Client: What stands out at this site on the target, a PilZ domain-containing protein from an Anaerolineales bacterium?

The target sequence is: MSTQRKEPRKKLMAFTPVYDLRHKTLLGFVSDLTMKGAMVIGEKSVEVEKHFILGIEFPEAPPTMSATRIVVPARVAWCRQEEGPQNFNIGFEFTEVSAENGAVVEAVLARYQFRSVLDKSDLES

The starting minibinder is: EEEEDDDEIFDKFYRRAIPYLMRFHRKMQRKGARVFIDIDYDDNGNYSVYVEGYDDDNIYILYLFWEYKNDRVYVYLATIRRR

Predicted starting complex, target first:
Amino acid sequence: MSTQRKEPRKKLMAFTPVYDLRHKTLLGFVSDLTMKGAMVIGEKSVEVEKHFILGIEFPEAPPTMSATRIVVPARVAWCRQEEGPQNFNIGFEFTEVSAENGAVVEAVLARYQFRSVLDKSDLES
Amino acid sequence: EEEEDDDEIFDKFYRRAIPYLMRFHRKMQRKGARVFIDIDYDDNGNYSVYVEGYDDDNIYILYLFWEYKNDRVYVYLATIRRR
């Protein structure tokens, strides 16, 4: 009874880096993505309501990694420290999504399934 | 024992791996090295991530193996000189 582990979730198994383009630093990796924002897991807290210019580098096709990259202005909607590993979960709201960036995100969401347990840790408060 | 969904297993791995990836990636940024990340898995729910940073002089390697059954992380670091 071998598992039928299809290459099933390769789209879901990507580390998508998110950069602060103004300071040229890595903020973390995408944990969830929607047309309106992203949740990022990183090592440092960020100030709520702070604005960033995010660079998000989506993997598209190996081996070249012709990554589809977007540059999107965003606001920190929330930031929470995880228990256990010293991770911070950062909720970004995109403040402006061009038609071009929107098309990229939509294409990524069709290829990658970022939705996992985030509905349980949803920002509803 | 019921099997966890593949997404649940990957999420555990993802969260366990992030601190190591962040540290390594920051070191690569300071060196001006480019980063490549590749993920692999097996039939037992174990995941590994191979992370390679490279510049003109060196290849810097992080290999992380996560053992699903025991929730253990094994980390290996290497530097290989380029020609």

Consultant: The target's Phe15, a loop residue held between the binder's first helix and first two strands. That helix also covers the target's Phe29 and Ile41. All structures and binding effects here are computed predictions, not laboratory measurements.

Client: In the binder's first helix, Ala17 touches target Phe15, Met22 lies across target Leu26 and Phe29, His25 hydrogen-bonds to target Tyr19, and Asp7 has no steady partner. Are Asp7→Glu, Ala17→Tyr, Met22→Asp and His25→Tyr together likely to strengthen binding?

Consultant: No, they are predicted to weaken it greatly, so the start remains the incumbent, our best design so far. No reliable bound arrangement emerges. Charge on a greasy patch or crowding at Phe15 could be responsible, but the swaps aren't separated.

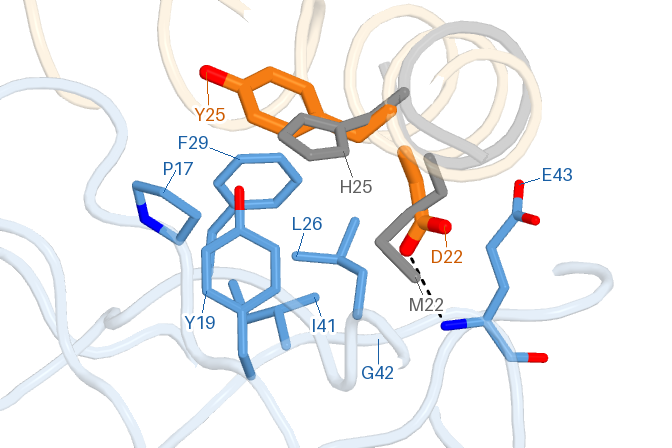
Met22→Asp and His25→Tyr near target Tyr19, Leu26 and Phe29, with old side chains gray, new ones orange and target residues blue. Each close-up shows one of several predicted models, with close polar atoms joined by dashes; the text goes by what most predictions agree on, which may be fewer bonds.

Client: Binder Arg26 forms a salt bridge with target Glu43, while Glu67, on the binder's third strand, has no lasting contact. Do Arg26→Glu and Glu67→Asp undermine what the incumbent does well?

Consultant: No, they are predicted to build on it, and both carry forward. The binder shifts, its Glu26 rests against target Leu26, and its Arg23 takes over the bridge, which may explain why reversing the charge is tolerated. Binder Gln29 replaces His25 against target Tyr19.

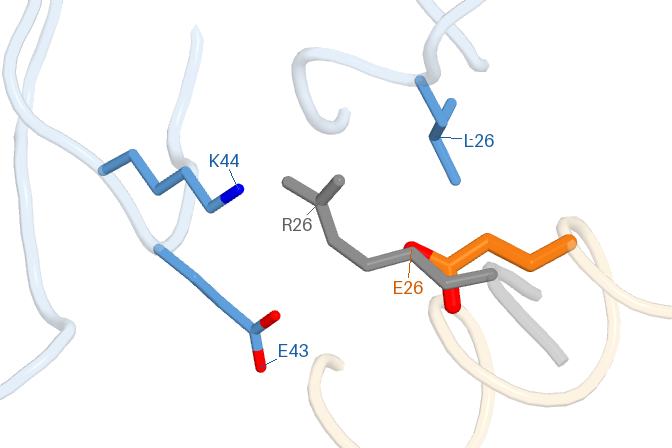
Arg26→Glu near target Leu26 and Glu43.

Client: Binder Tyr14 and Ala17 touch target Phe15, Arg23 holds that bridge, and Gln29 meets target Tyr19. After Tyr14→Glu, Ala17→Val, Arg23→Lys and Gln29→Glu, does the binder attach better?

Consultant: No, it is predicted to attach far less well, with no dependable placement. Replacing an aromatic ring with a carboxylate among nonpolar residues is a plausible cause, though any of the swaps may contribute.

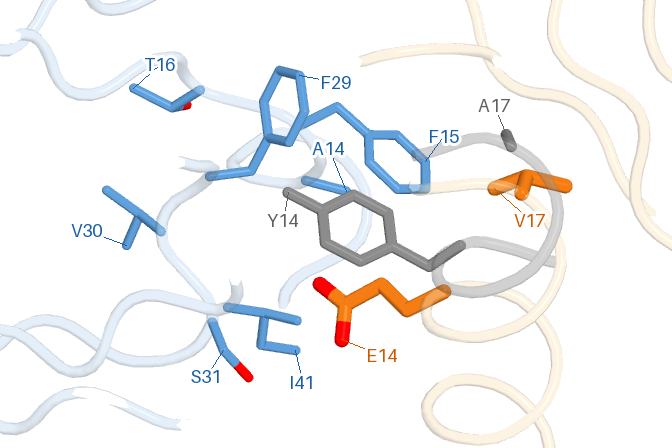
Tyr14→Glu and Ala17→Val near target Phe15, Val30 and Ile41.

Client: Binder Arg15 leans on target Ile41 and hydrogen-bonds to Asn87 and Asn89. Ile39, on the binder's first strand, touches target Ala14 and Phe15. Can I order Arg15→Ala with Ile39→Thr without worrying about losing binding?

Consultant: No, predicted binding drops sharply. Ala15 cannot make those side-chain hydrogen bonds, and Thr39 keeps target Ala14 but loses Phe15. Either loss could matter.

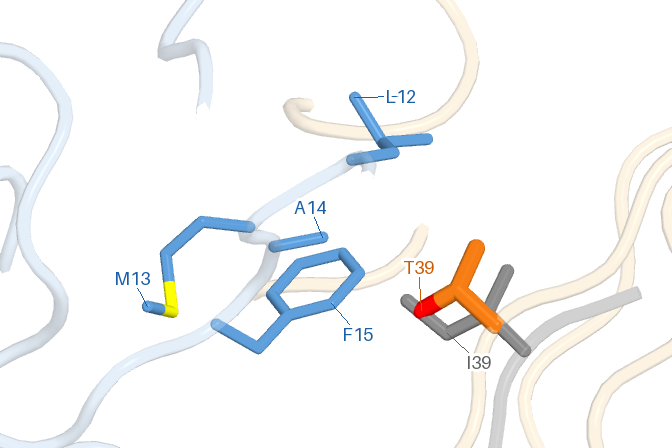
Ile39→Thr near target Ala14 and Phe15.

Client: On that strand, Tyr41 only grazes target Met13. How does binding shift, if at all, with the Tyr41→Phe variant?

Consultant: It doesn't shift appreciably in the prediction, so the incumbent stays. Phe41 has no steady target contact, suggesting the hydroxyl contributes little.

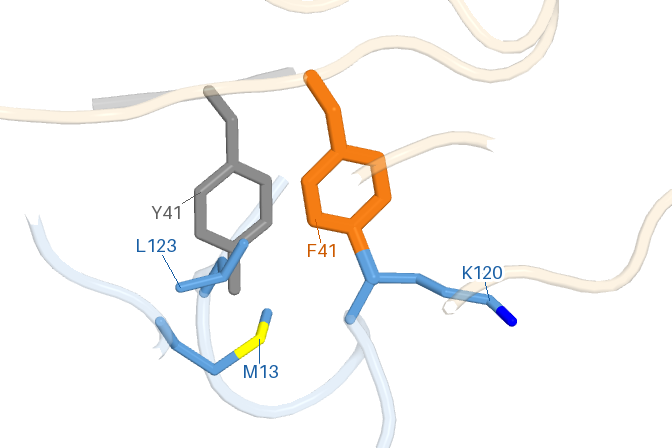
Tyr41→Phe near target Met13.

Client: Binder His25 now sits against target Pro17 and Phe29. After His25→Tyr alone, does the binder bind more or less avidly?

Consultant: Much more avidly, the model suggests, and this becomes the incumbent. Tyr25 keeps the same partners, while the binder resettles and its Asp6 gains a salt bridge to target Arg5. The larger ring may fit the proline and phenylalanine better. Its earlier companions evidently mask a useful swap.

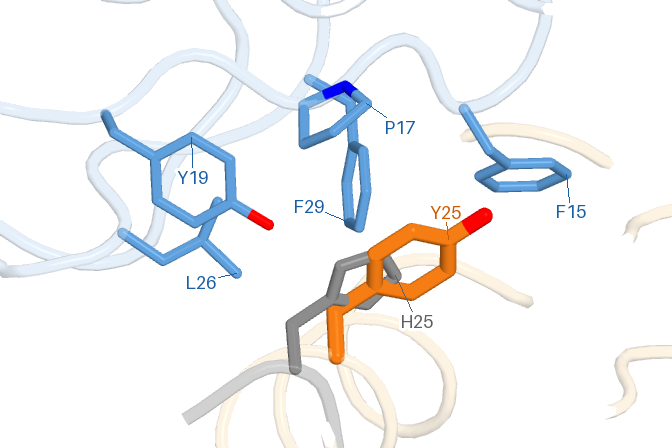
His25→Tyr near target Pro17 and Phe29.

Client: Binder Tyr14 hydrogen-bonds to the target backbone at Phe15 and Val30, Ile18 touches target Phe29 and Ile41, Tyr47 hydrogen-bonds to target Arg5, and the binder's terminal Arg83 has no steady partner. Are Tyr14→Phe, Ile18→Val, Tyr47→Trp and Arg83→Gln likely to strengthen binding?

Consultant: Yes, predicted binding improves, and all four carry forward. Phe14 nestles against target Phe15, Phe29, Ser31 and Ile41, Val18 retains target Phe29, and Trp47, on the second strand, meets target Leu12. The links to target Arg5 disappear. Nonpolar packing may outweigh the lost polar bonds, but no single swap earns the credit.

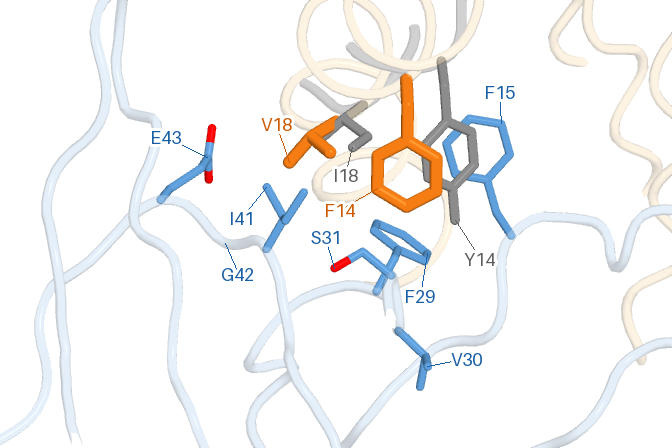
Tyr14→Phe and Ile18→Val near target Phe15, Phe29 and Ile41.

Client: Binder Leu21 touches both target Phe15 and Phe29. Does Leu21→Val undermine what the incumbent does well?

Consultant: Yes, it undermines predicted binding. Val21 reaches both rings, but the binder shifts. A shorter, beta-branched side chain probably fills the space less well and suits a helix less.

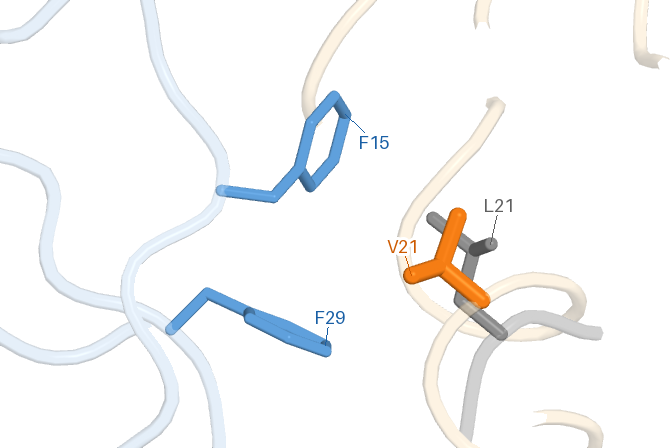
Leu21→Val near target Phe15 and Phe29.

Client: Binder Phe14 sits by those rings, Met22 spans target Leu26, Leu27 and Phe29, Arg23 pairs with target Glu43, and Ile37 touches target Ala14, Phe15 and Pro59. Could you say whether the binder attaches better after Phe14→Tyr, Met22→Ser, Arg23→His and Ile37→Val?

Consultant: No, it is expected to attach less well. Tyr14 regains its hydrogen bonds to the target backbone, but Ser22 and Val37 only brush the target and His23 loses the bridge. The restored bonds apparently cannot compensate.

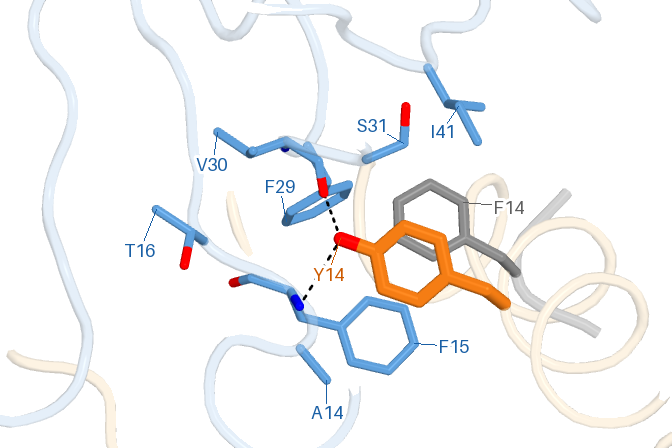
Phe14→Tyr near target Phe15, Phe29 and Val30.

Client: Returning to binder Leu21, against target Phe15 and Phe29, can I order Leu21→Ala without risking binding?

Consultant: No, binding is predicted to drop. Ala21 still touches both rings, so, as with valine, the likely problem is too little bulk to pack snugly.

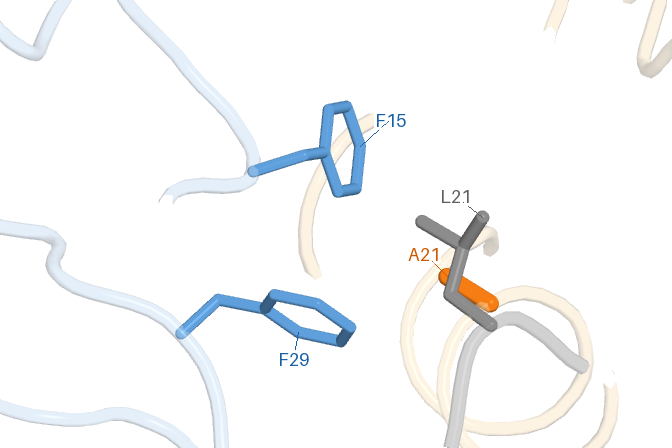
Leu21→Ala near target Phe15 and Phe29.

Client: Val49, on the binder's second strand, also touches target Phe15. Can you tell me how binding shifts with Val49→Leu?

Consultant: Modelled binding hardly shifts, and the incumbent stays. Leu49 keeps that contact. As the binder moves, its Asp7 pairs with target Lys11 while its Val18 leaves target Phe29, so gains and losses may cancel.

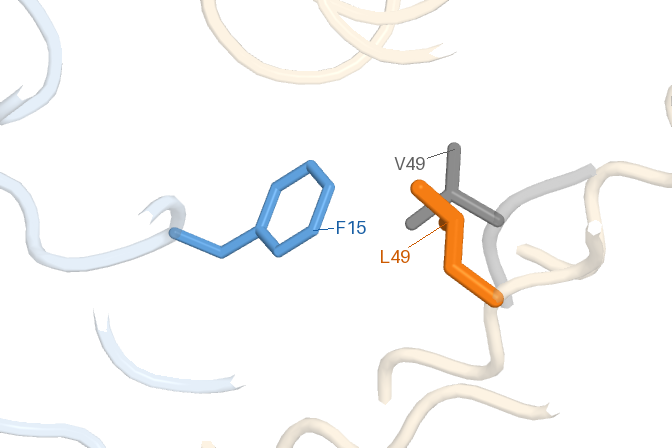
Val49→Leu near target Phe15.

Client: Binder Asp7 skims target Arg115, Phe14 touches target Phe15 and Phe29, Arg23 bridges to target Glu43, and Tyr25 covers target Pro17 and Phe29. After Asp7→Asn, Phe14→Leu, Arg23→Glu and Tyr25→Phe, is binding more or less avid?

Consultant: Far less avid, by prediction. Leu14 loses target Phe29 and Ser31, and the bridge disappears, while Phe25 keeps its partners and Asn7 stays marginal. The missing ring at binder position 14 and an acid near target Glu43 are both suspects.

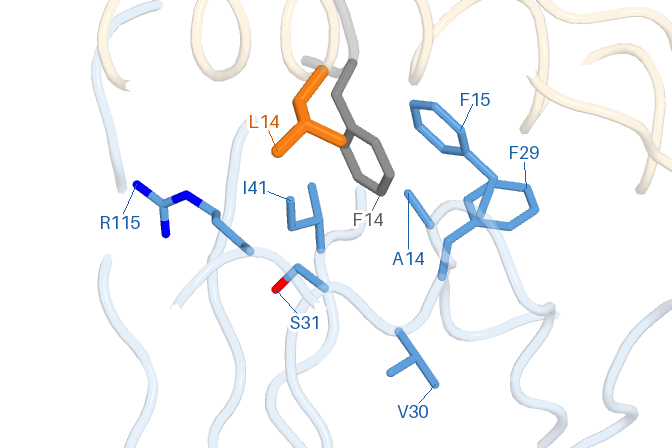
Phe14→Leu near target Phe15, Phe29 and Ile41.

Client: Binder Phe14, Val18 and Leu21 all meet target Phe29, and Pro19 grazes target Glu43. Are Phe14→Trp, Val18→Thr, Pro19→Asn and Leu21→Ile likely to strengthen binding?

Consultant: No, the prediction is much weaker binding, without a trustworthy complex to inspect. Changing size, polarity and branching together may spoil the helix's fit.

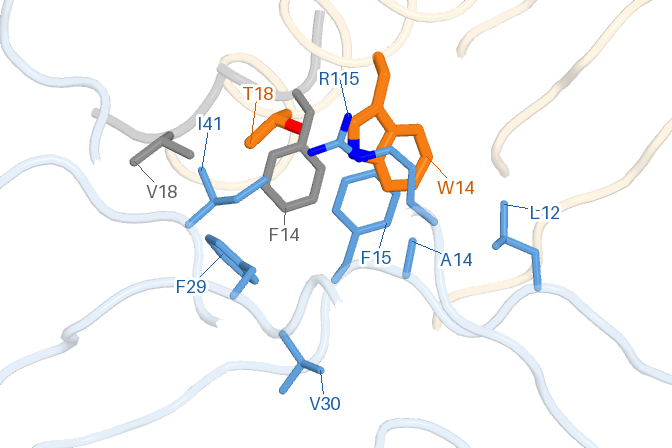
Phe14→Trp and Val18→Thr near target Phe15, Phe29 and Ile41.

Client: Binder Leu21 touches the target's Phe15 and Phe29, and Gln29 meets target Tyr19 and hydrogen-bonds to the Lys24 backbone. Binder Asp6 and Val75 lack steady contacts. Do Asp6→Glu, Leu21→Ala, Gln29→Met and Val75→Pro undermine the incumbent?

Consultant: Yes, severely, according to the model. Met29 keeps target Tyr19 but loses the hydrogen bond. Leu21→Ala is already unfavorable alone, and proline may disrupt the binder's fourth strand, which the contacts cannot show.

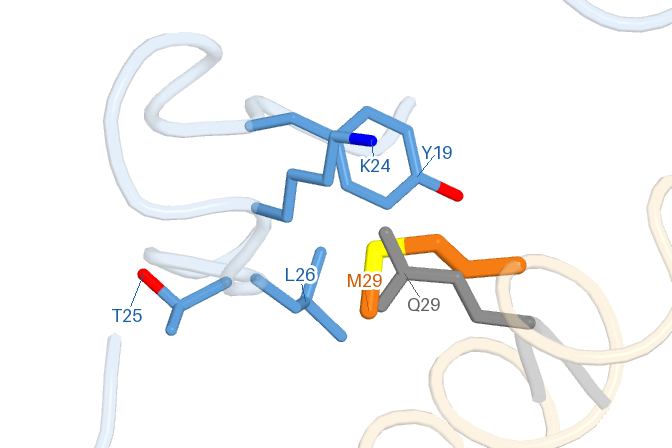
Gln29→Met near target Tyr19, Lys24 and Thr25.

Client: Binder Ala17 rests on target Phe15. Does the Ala17→Ser variant attach better?

Consultant: No, it is predicted to attach about as before, so alanine stays. Ser17 only skims the ring, but binder Phe10 moves onto it, perhaps compensating.

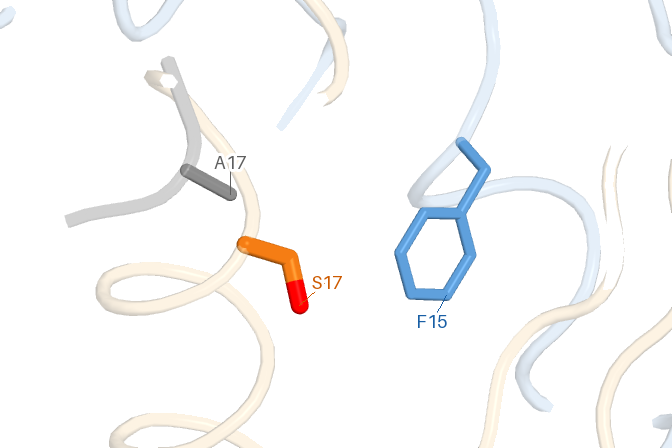
Ala17→Ser near target Phe15.

Client: Binder Ile39 lies against target Leu12, Ala14 and Phe15. Can I order Ile39→Lys without fear of losing binding?

Consultant: No, binding is expected to fall. Lys39 touches target Met13 and hydrogen-bonds to its backbone, but abandons the earlier partners. That probably fails to repay the lost nonpolar packing.

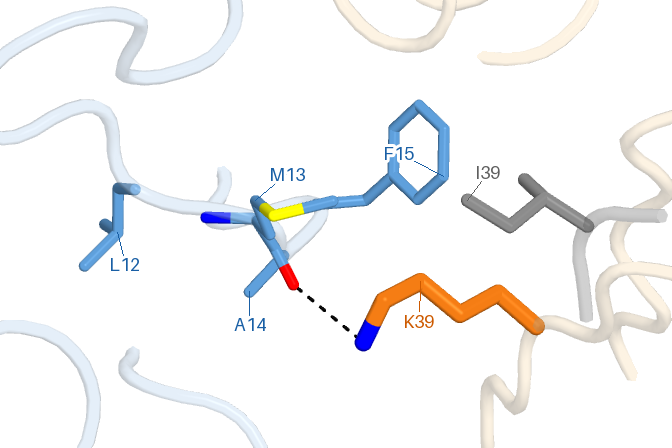
Ile39→Lys near target Leu12, Met13, Ala14 and Phe15.

Client: Which design comes out best overall?

Consultant: The incumbent, carrying Tyr14→Phe, Ile18→Val, His25→Tyr, Arg26→Glu, Tyr47→Trp, Glu67→Asp and Arg83→Gln. It is predicted to bind far better than the start.

Its sequence is: EEEEDDDEIFDKFFRRAVPYLMRFYEKMQRKGARVFIDIDYDDNGNWSVYVEGYDDDNIYILYLFWDYKNDRVYVYLATIRRQ

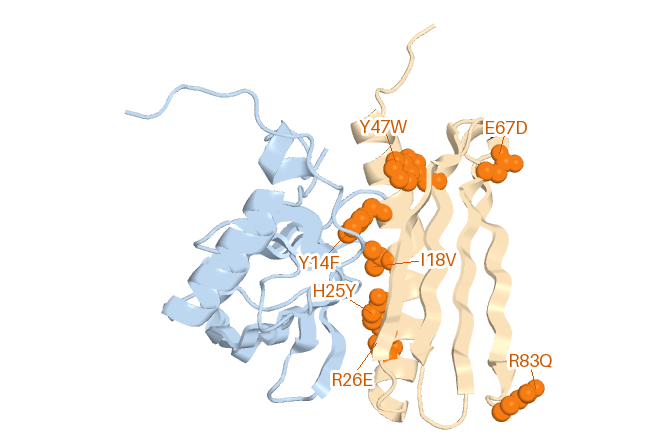
The whole final complex, target pale blue and binder pale orange, with side chains that differ from the start as orange spheres.

Client: What does this target want from a binder?

Consultant: The predictions favor close nonpolar packing around the target's Phe15 and Phe29. On the binder's helix, that means aromatic Phe14, Val18, a full-sized Leu21 and Met22, with Tyr25 against target Pro17 as the clearest single gain. From the binder's strands, Ile37, Ile39, Trp47 and Val49 cover the target loop from Leu12 to Phe15.

At the rim, the favored design pairs binder Arg15 with target Asn87 and Asn89, binder Arg23 with target Glu43, and binder Gln29 with the target's Lys24 backbone, though no variant isolates these. Binder positions 17, 41 and 49 tolerate the modest swaps tried.

The predictions argue against shrinking binder Leu21 or putting lysine at position 39. Less directly, they discourage acids at binder positions 14, 22 and 23, proline within a strand, and giving up nonpolar packing for an extra hydrogen bond.